Designing a small helical binder for a DUF4440 domain

How do you get a small protein to hold on to a surface that is both greasy and highly charged? Our target, a DUF4440 domain-containing protein from Flavobacteriaceae, poses just that problem. Its strands present aromatic rings, while the loops around them mix acidic and basic side chains. A binder has to cover the rings without leaving nearby charges stranded away from water.

Here is the target: MKKLIKILLPALVLTLFTSYSYSQRTDFSDRQAIIETTENFFIGDHTASIEHKKLSMHKKGAYRYIKRDGTYDEFIFDLDSAEADTRYKEEILSIEIYGKLALVRARLATNNGKAHYKLFTLHKADGKWKITTITWGSEIKL

And here is our starting design, a minibinder of 76 residues: DKARHRLEHIEEIAEDEIEDFEEKAARNPAYAPKVEQMQQVLEEIQKQVANGEEPPTPEQVAEAMARFLAVLNAPL

The predicted pose of the binder on its target:
């Protein structure tokens, strides 16, 4: 019994360690790529940069939201033009990764003590993470 | 017409920001000149949206946003 425990326990610990290490490395790489993609979107938005929009946004993606009059609206991403929007200071709050799907929650705060909270869906295709959906709600007092 | 759609969204942004500053002006009159300036830019945007003769260009959309942001970010 002591001999078997001495052999099995180290093997079990090694198996758990290698599984844990692999999971952490995979999540870390995807997490960094998702952050980079999301930050390229913020840069593109601040600077009207078509290059950064193309690095971050999927050509078939869209903004989806409810307008002031209560109707549904969507903007299919336009990667051939841009206008600058510098109202916000952006902060990534959370990243959830489900294989080739990710959800990013971000706060976009103004100088007026209010913020939009935006949800980004990203998909990994051909080794690259791209934003496919951006949705948001009403401004919230901070 | 993607450009018109984006300009209509900028109009909504301007309306939201003006509402916020109107609330500030109700409590602090120093904001009243800024609200007036923001309203002037909104009226110009609304004319561009209403123009049925020519759709707005992407350059006009970018300029409209830049002009509104300049007023929004100007000190009191």
């Amino acid at each position: 019994m002591k001999k078997l425990i001495k052999i099995l326990l180290p093997a079990l610990v090694l198996t758990l360690f290698t599984s844990y290490s692999y999971s952490q490395r995979t999540d870390f790489s995807d997490r960094q790529a998702i952050i980079e993609t999301t930050e390229n979107f913020f840069i593109g938005d601040h600077t009207a940069s078509i290059e950064h929009k193309k690095l971050s946004m999927h050509k078939k993606g869209a903004y989806r939201y409810i307008k002031r009059d209560g109707t549904y609206d969507e903007f299919i991403f336009d990667l051939d033009s841009a206008e600058a929007d510098t109202r916000y200071k952006e902060e990534i709050l959370s990243i959830e990764i489900y294989g080739k799907l990710a959800l990013v929650r971000a706060r976009l705060a103004t100088n007026n003590g209010k913020a939009h909270y935006k949800l980004f869906t990203l998909h990994k295709a051909d080794g690259k993470w791209k934003i496919t959906t951006i949705t948001w709600g009403s401004e919230i007092k901070l | 017409d993607k450009a018109r759609h984006r300009l209509e969204h900028i109009e909504e942004i301007a309306e939201d920001e003006i509402e916020d500053f109107e609330e500030k002006a109700a409590r602090n009159p120093a904001y009243a000149p800024k609200v007036e300036q923001m309203q002037q830019v909104l009226e110009e945007i609304q004319k561009q949206v209403a123009n049925g003769e020519e759709p707005p260009t992407p350059e006009q959309v970018a300029e409209a946003m830049a002009r509104f942001l300049a007023v929004l970010n100007a000190p009191l």

Every structure and binding outcome here is a computational estimate, and none has been measured.

The binder meets the target with helices 1 and 3. Each variant is built on the best design so far and compared with it, and substitutions always refer to the binder.

We begin in helix 1 with R6L, which seems, in the prediction, to diminish affinity drastically. The arginine forms salt bridges with target D78 and E83 and a hydrogen bond to S81. Leucine can do neither, and the variant has no reliable docked position. The likely reason is that this acidic patch needs a positive partner, so we keep R6.

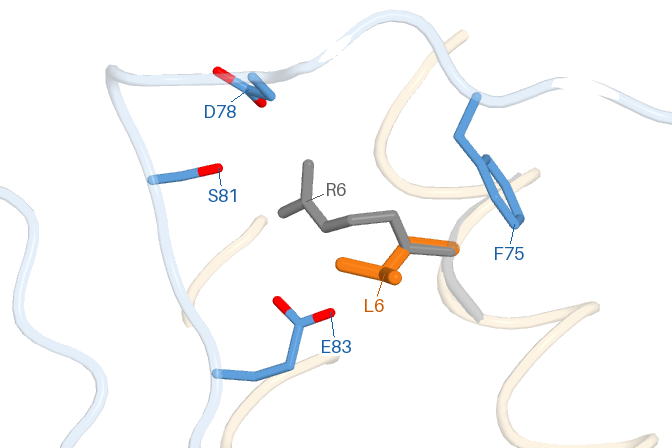
R6L, laid onto the earlier design's pose near target D78, S81 and E83, with the old side chain gray, the new one orange and target residues blue. These views use one predicted model apiece and draw its polar contacts as dashes; a bond that most other predictions lack is treated as absent in the text.

What happens to predicted binding with H9F, E15L and M65K together is that it goes up. In helix 1, F9 gives up histidine's hydrogen bond to target Y65 but lies against both Y65 and W136. L15 still rests on target R68, without the salt bridge. In helix 3, methionine merely leaned on target D85, whereas K65 pairs with both E83 and D85. Binder R6 loses its bridge to D78 but settles against E83. Better ring coverage and charge matching are both plausible causes, though we cannot divide the credit. All three substitutions carry forward.

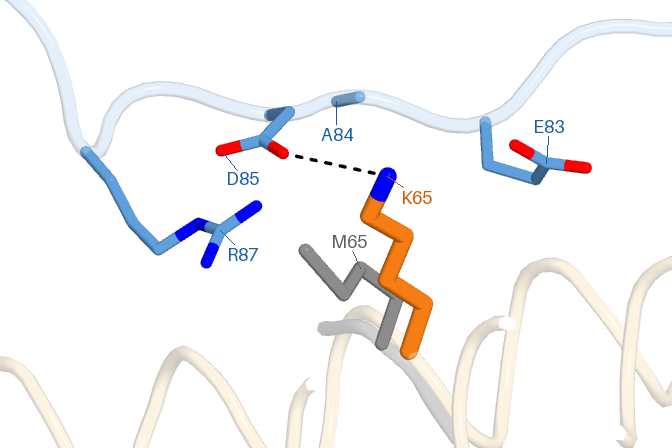
M65K beside target E83, A84, D85 and R87.

Incorporating F9V is expected to reduce affinity. Where phenylalanine spans target Y65 and W136, valine only grazes Y65. Both side chains are hydrophobic, so valine's problem is probably reach. F9 stays.

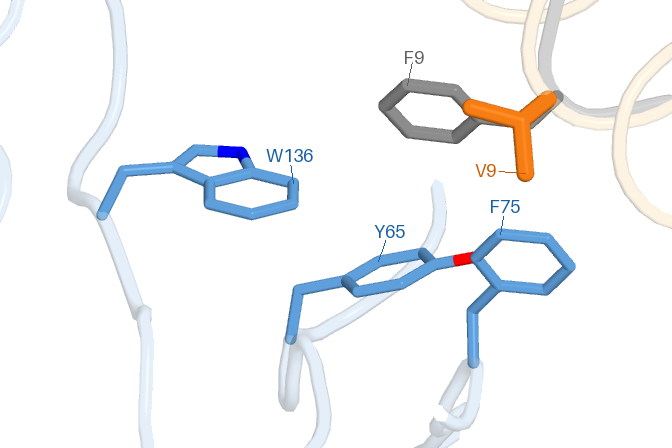
F9V with target Y65, F75 and W136.

According to the prediction, the L15F variant binds worse than the best design so far. Either side chain rests against target R68, so the ring finds no new partner. Elsewhere, binder F9 gains target Y63, while binder V61 and A62 come away from target E83. Perhaps the bulkier residue shifts how the binder sits. We keep leucine.

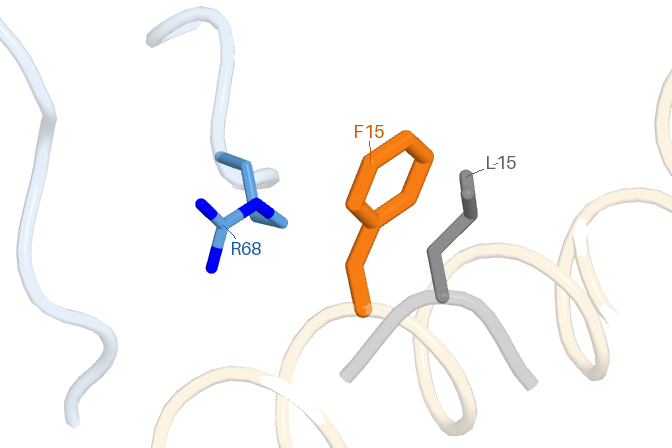
L15F next to target R68.

The combination of F9H, K24E and A62R seems to diminish computed affinity. H9 recovers its hydrogen bond to target Y65 and touches Y63 and W136 too. E24, in helix 1, largely loses the lysine's contact with target N112. R62, in helix 3, lies against target E83 as alanine did, without forming a salt bridge. These contacts single out no culprit, and we take none of the substitutions.

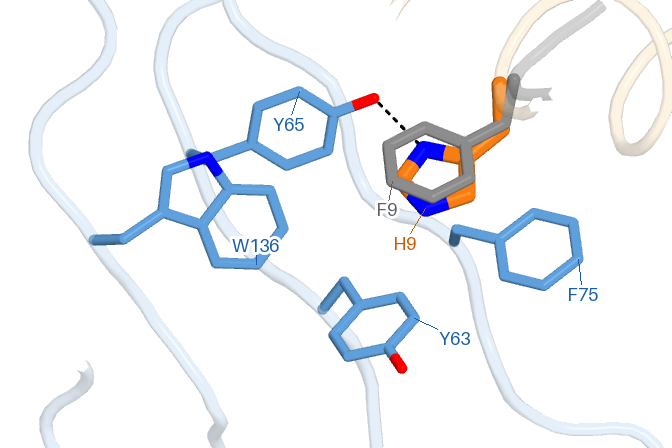
F9H among target Y63, Y65, F75 and W136.

With E12A, L15F and F21Y, all in helix 1, predicted binding goes down. Binder E12 lies along target K67 and R68 and hydrogen-bonds to the R68 backbone, and alanine loses all of that. F15 also drifts off R68, while position 21 only brushes target N112 with either ring. A looser hold around R68 is a reasonable explanation, but L15F already costs something alone, so the share due to E12A is unknown. We set the variant aside.

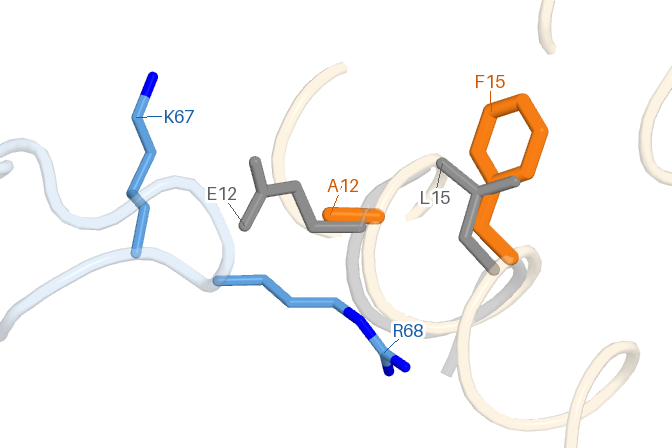
E12A and L15F beside target K67 and R68.

Incorporating H5V, D16E and K24S is predicted to reduce affinity. V5 keeps contact with target F75 but cannot make histidine's hydrogen bond to target D73. E16, just one methylene longer than aspartate, leaves its salt bridge with target R68 and hydrogen-bonds to W136. S24 gains a hydrogen bond to target N112, while binder D20 loses its bridge to K114. The new polar contacts apparently fail to repay the old, and we keep none of this.

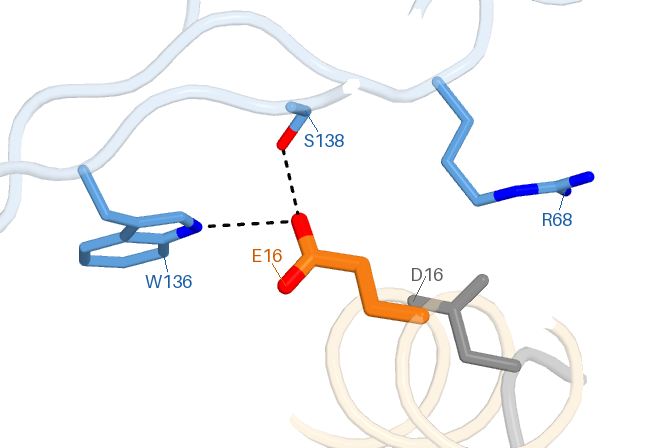
D16E with target R68, W136 and S138.

According to the prediction, a variant with V61L, K65R and L69I, all in helix 3, binds far worse than the best design so far. L61 hardly reaches target E83, which valine touched. R65 keeps the salt bridge to target D85, loses the one to E83, and brings its positive charge close to R87. I69 touches target D85 and R87, as leucine did. Keeping a charge evidently need not keep its pairings, although any of these substitutions could contribute to the loss. All are dropped.

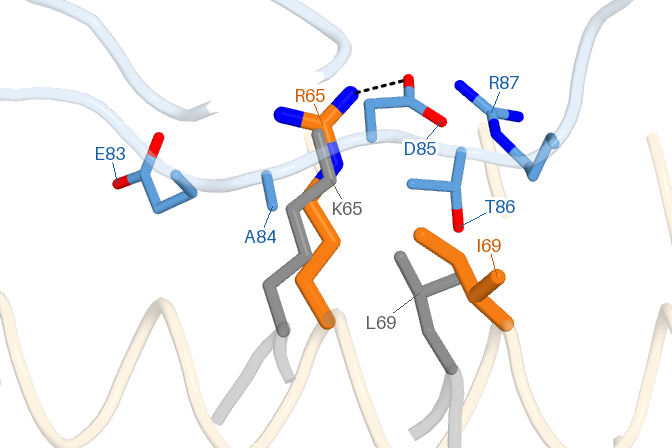
K65R and L69I along the target loop from E83 to R87.

Together, F9L, E12D and K24T seem to diminish modelled affinity. L9 leaves target W136 and sits among Y63, Y65 and F75. D12 retains glutamate's contacts with target K67 and R68, and T24 adds a hydrogen bond to N112. Binder I13 and V61 lose touch with target R87 and E83, respectively. The contacts offer no clear explanation, and the best design so far stands.

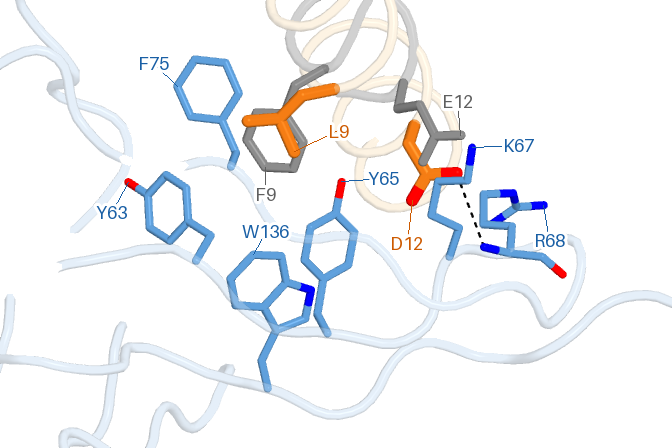
F9L and E12D with target Y63, Y65, K67, R68, F75 and W136.

What happens to predicted binding with N73L is that it goes up. This position in helix 3 only skims target T86, before and after, so the contacts do not account for the gain. Leucine favors a helix more than asparagine does and might steady this end of the binder, but that is an inference. L73 carries forward.

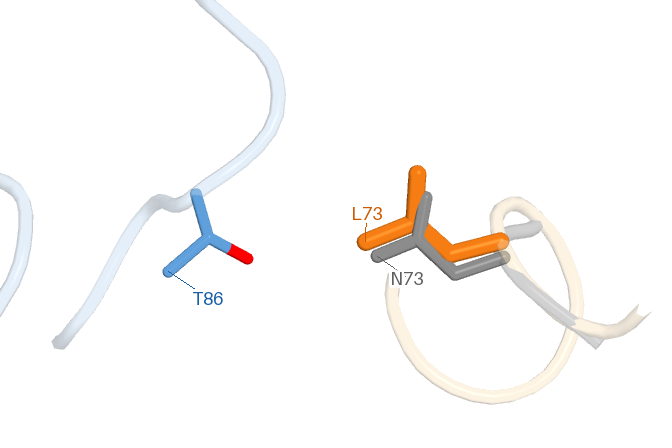
N73L near target T86.

Incorporating H5K, P58S and L69K is expected to reduce affinity severely. Beforehand, H5 engages target D73 and F75, P58 in helix 3 rests on S81, and L69 lies across D85 and R87. Afterward, the binder cannot be placed with any certainty. A lysine beside target R87 could be repelled, but without a dependable structure we can only speculate. We discard the variant.

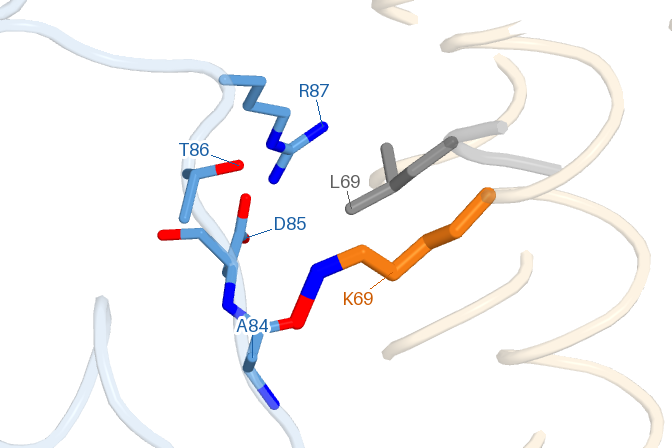
L69K beside target A84, D85, T86 and R87.

According to the prediction, the K24Q, A62P and K65F variant binds far worse than the best design so far. Position 24 remains marginal to target N112, and P62 still touches target E83. F65 lies on target A84 and D85, but the lysine's salt bridges are gone. Proline also removes a backbone hydrogen-bond donor within helix 3. Lost charge pairing and a strained helix could both matter, and nothing carries forward.

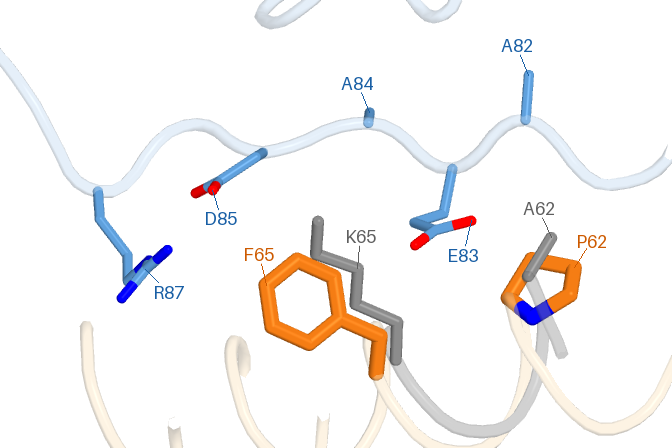
K65F and A62P with target A82, E83, A84, D85 and R87.

The set E17A, F21K and L69Q seems to diminish predicted affinity sharply. In helix 1, A17 loses glutamate's salt bridge to target R87, and position 21 stays on the fringe of N112. Q69 still touches R87 and makes hydrogen bonds to target T86 and the backbone of A84. These may not compensate for removing both a charge partner and a hydrophobic neighbor of R87. We keep the earlier residues.

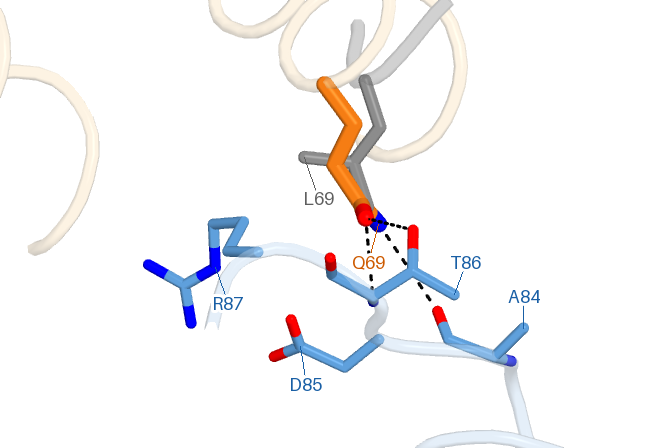
L69Q with target A84, D85, T86 and R87.

With H5N, L69F and L73F, computed binding goes down a long way. N5 touches target F75 but lacks the hydrogen bond to target D73. F69 keeps leucine's partners, and F73 now presses against target T86 and R87. Meanwhile, binder K65 loses its salt bridge to target E83 and binder A62 comes away from it, hinting that the rings displace helix 3. This variant is dropped as well.

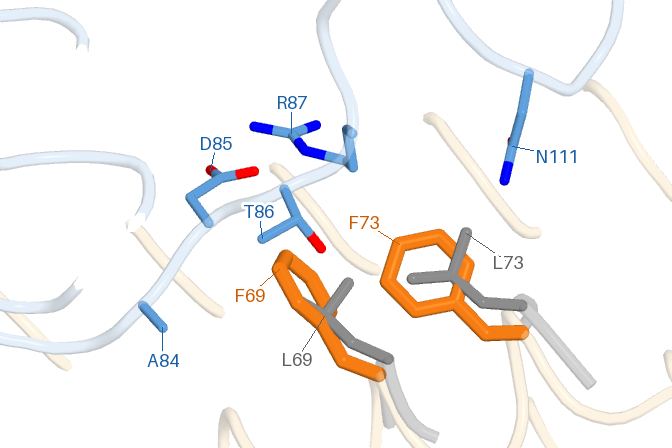
L69F and L73F near target A84, D85, T86, R87 and N111.

Incorporating E17F alone is predicted to reduce affinity greatly. The ring lies against target R87 and T110, and the glutamate's uncomfortable proximity to target E139 is gone. But so is the salt bridge to R87. That pairing appears to be worth much more than the added nonpolar contact, so E17 stays.

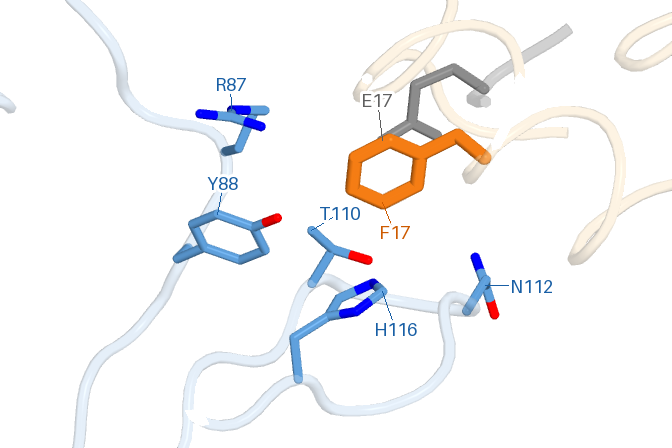
E17F among target R87, Y88, T110, N112 and H116.

According to the prediction, the K2R, L15F and L69I variant binds far worse than the best design so far. R2, early in helix 1, keeps contact with target D78 and adds a hydrogen bond to the I76 backbone. F15 and I69 keep their predecessors' partners. Yet binder D16 and D20 lose their salt bridges to target R68 and K114, even as binder E23 picks up K114. Altered side-chain shapes may be unsettling the charge network from a distance. We adopt none of them.

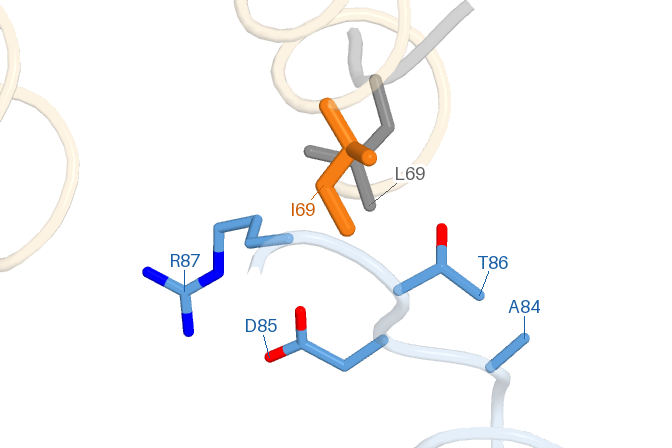
L69I against target A84, D85, T86 and R87.

The combination of K2P, F9M and E54P seems to enhance predicted affinity. P2 gives up target D78 and only brushes F75. M9 keeps target Y63 and Y65, trading W136 for F75. Position 54, in a binder loop, has no lasting contact with the target either way. Flexible methionine may fit the rings well, and the prolines may stiffen the binder. But leucine reached the same rings in a losing variant, so contacts alone cannot credit M9. All three carry forward.

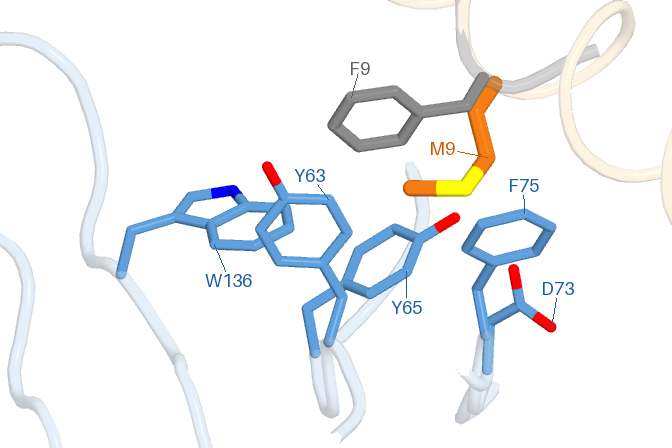
F9M with target Y63, Y65, D73, F75 and W136.

What happens to predicted binding with D16Y is that it stays about where it was. Aspartate's salt bridge to target R68 gives way to a tyrosine lying against that arginine. The exchange may be roughly even, perhaps because binder E19 also supplies R68 with a negative partner. With no clear gain, we retain D16.

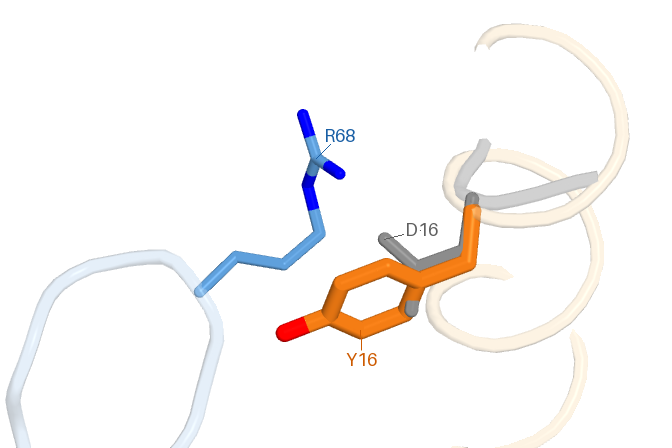
D16Y beside target R68.

Our best design overall therefore carries K2P, H9M, E15L, E54P, M65K and N73L. It is predicted to bind far better than the starting design, with a confidently modelled interface.

Its sequence is: DPARHRLEMIEEIALDEIEDFEEKAARNPAYAPKVEQMQQVLEEIQKQVANGEPPPTPEQVAEAKARFLAVLLAPL

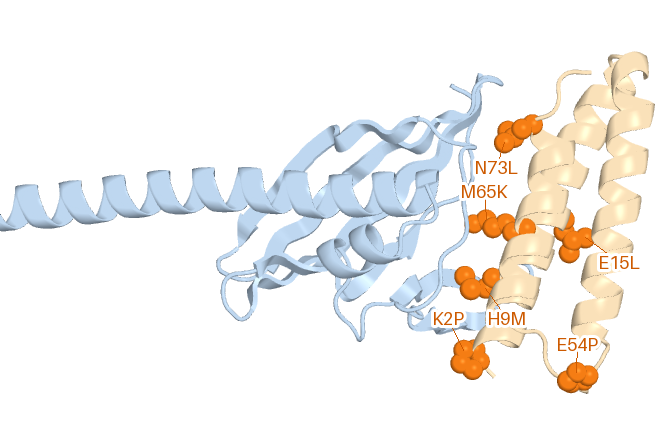
The whole final complex, with the target pale blue, the binder pale orange and side chains that differ from the start as orange spheres.

So what does this target want? The predictions favor well-placed charges around a hydrophobic contact. The clearest cases are binder R6, paired with target E83, and binder E17, paired with target R87, since a hydrophobic replacement at either is very costly by itself. At binder position 9, they favor a nonpolar side chain long enough to reach the target's aromatic rings, such as methionine or phenylalanine.

Along helix 1, the favored design also has H5 hydrogen-bonding to target D73, D20 facing target K114, and E12, L15, D16 and E19 gathered around target R68, with tyrosine tolerated at 16. In helix 3, it has lysine at 65 bridging target E83 and D85, and leucines at 69, 72 and 73 against target R87. Every variant that replaces K65 or L69 fares far worse, though always with other substitutions present.

The predictions argue against shortening position 9 to valine, putting phenylalanine at 15, or stripping the charge from 6 or 17. More tentatively, they discourage proline inside helix 3 and bulky rings at 69 and 73.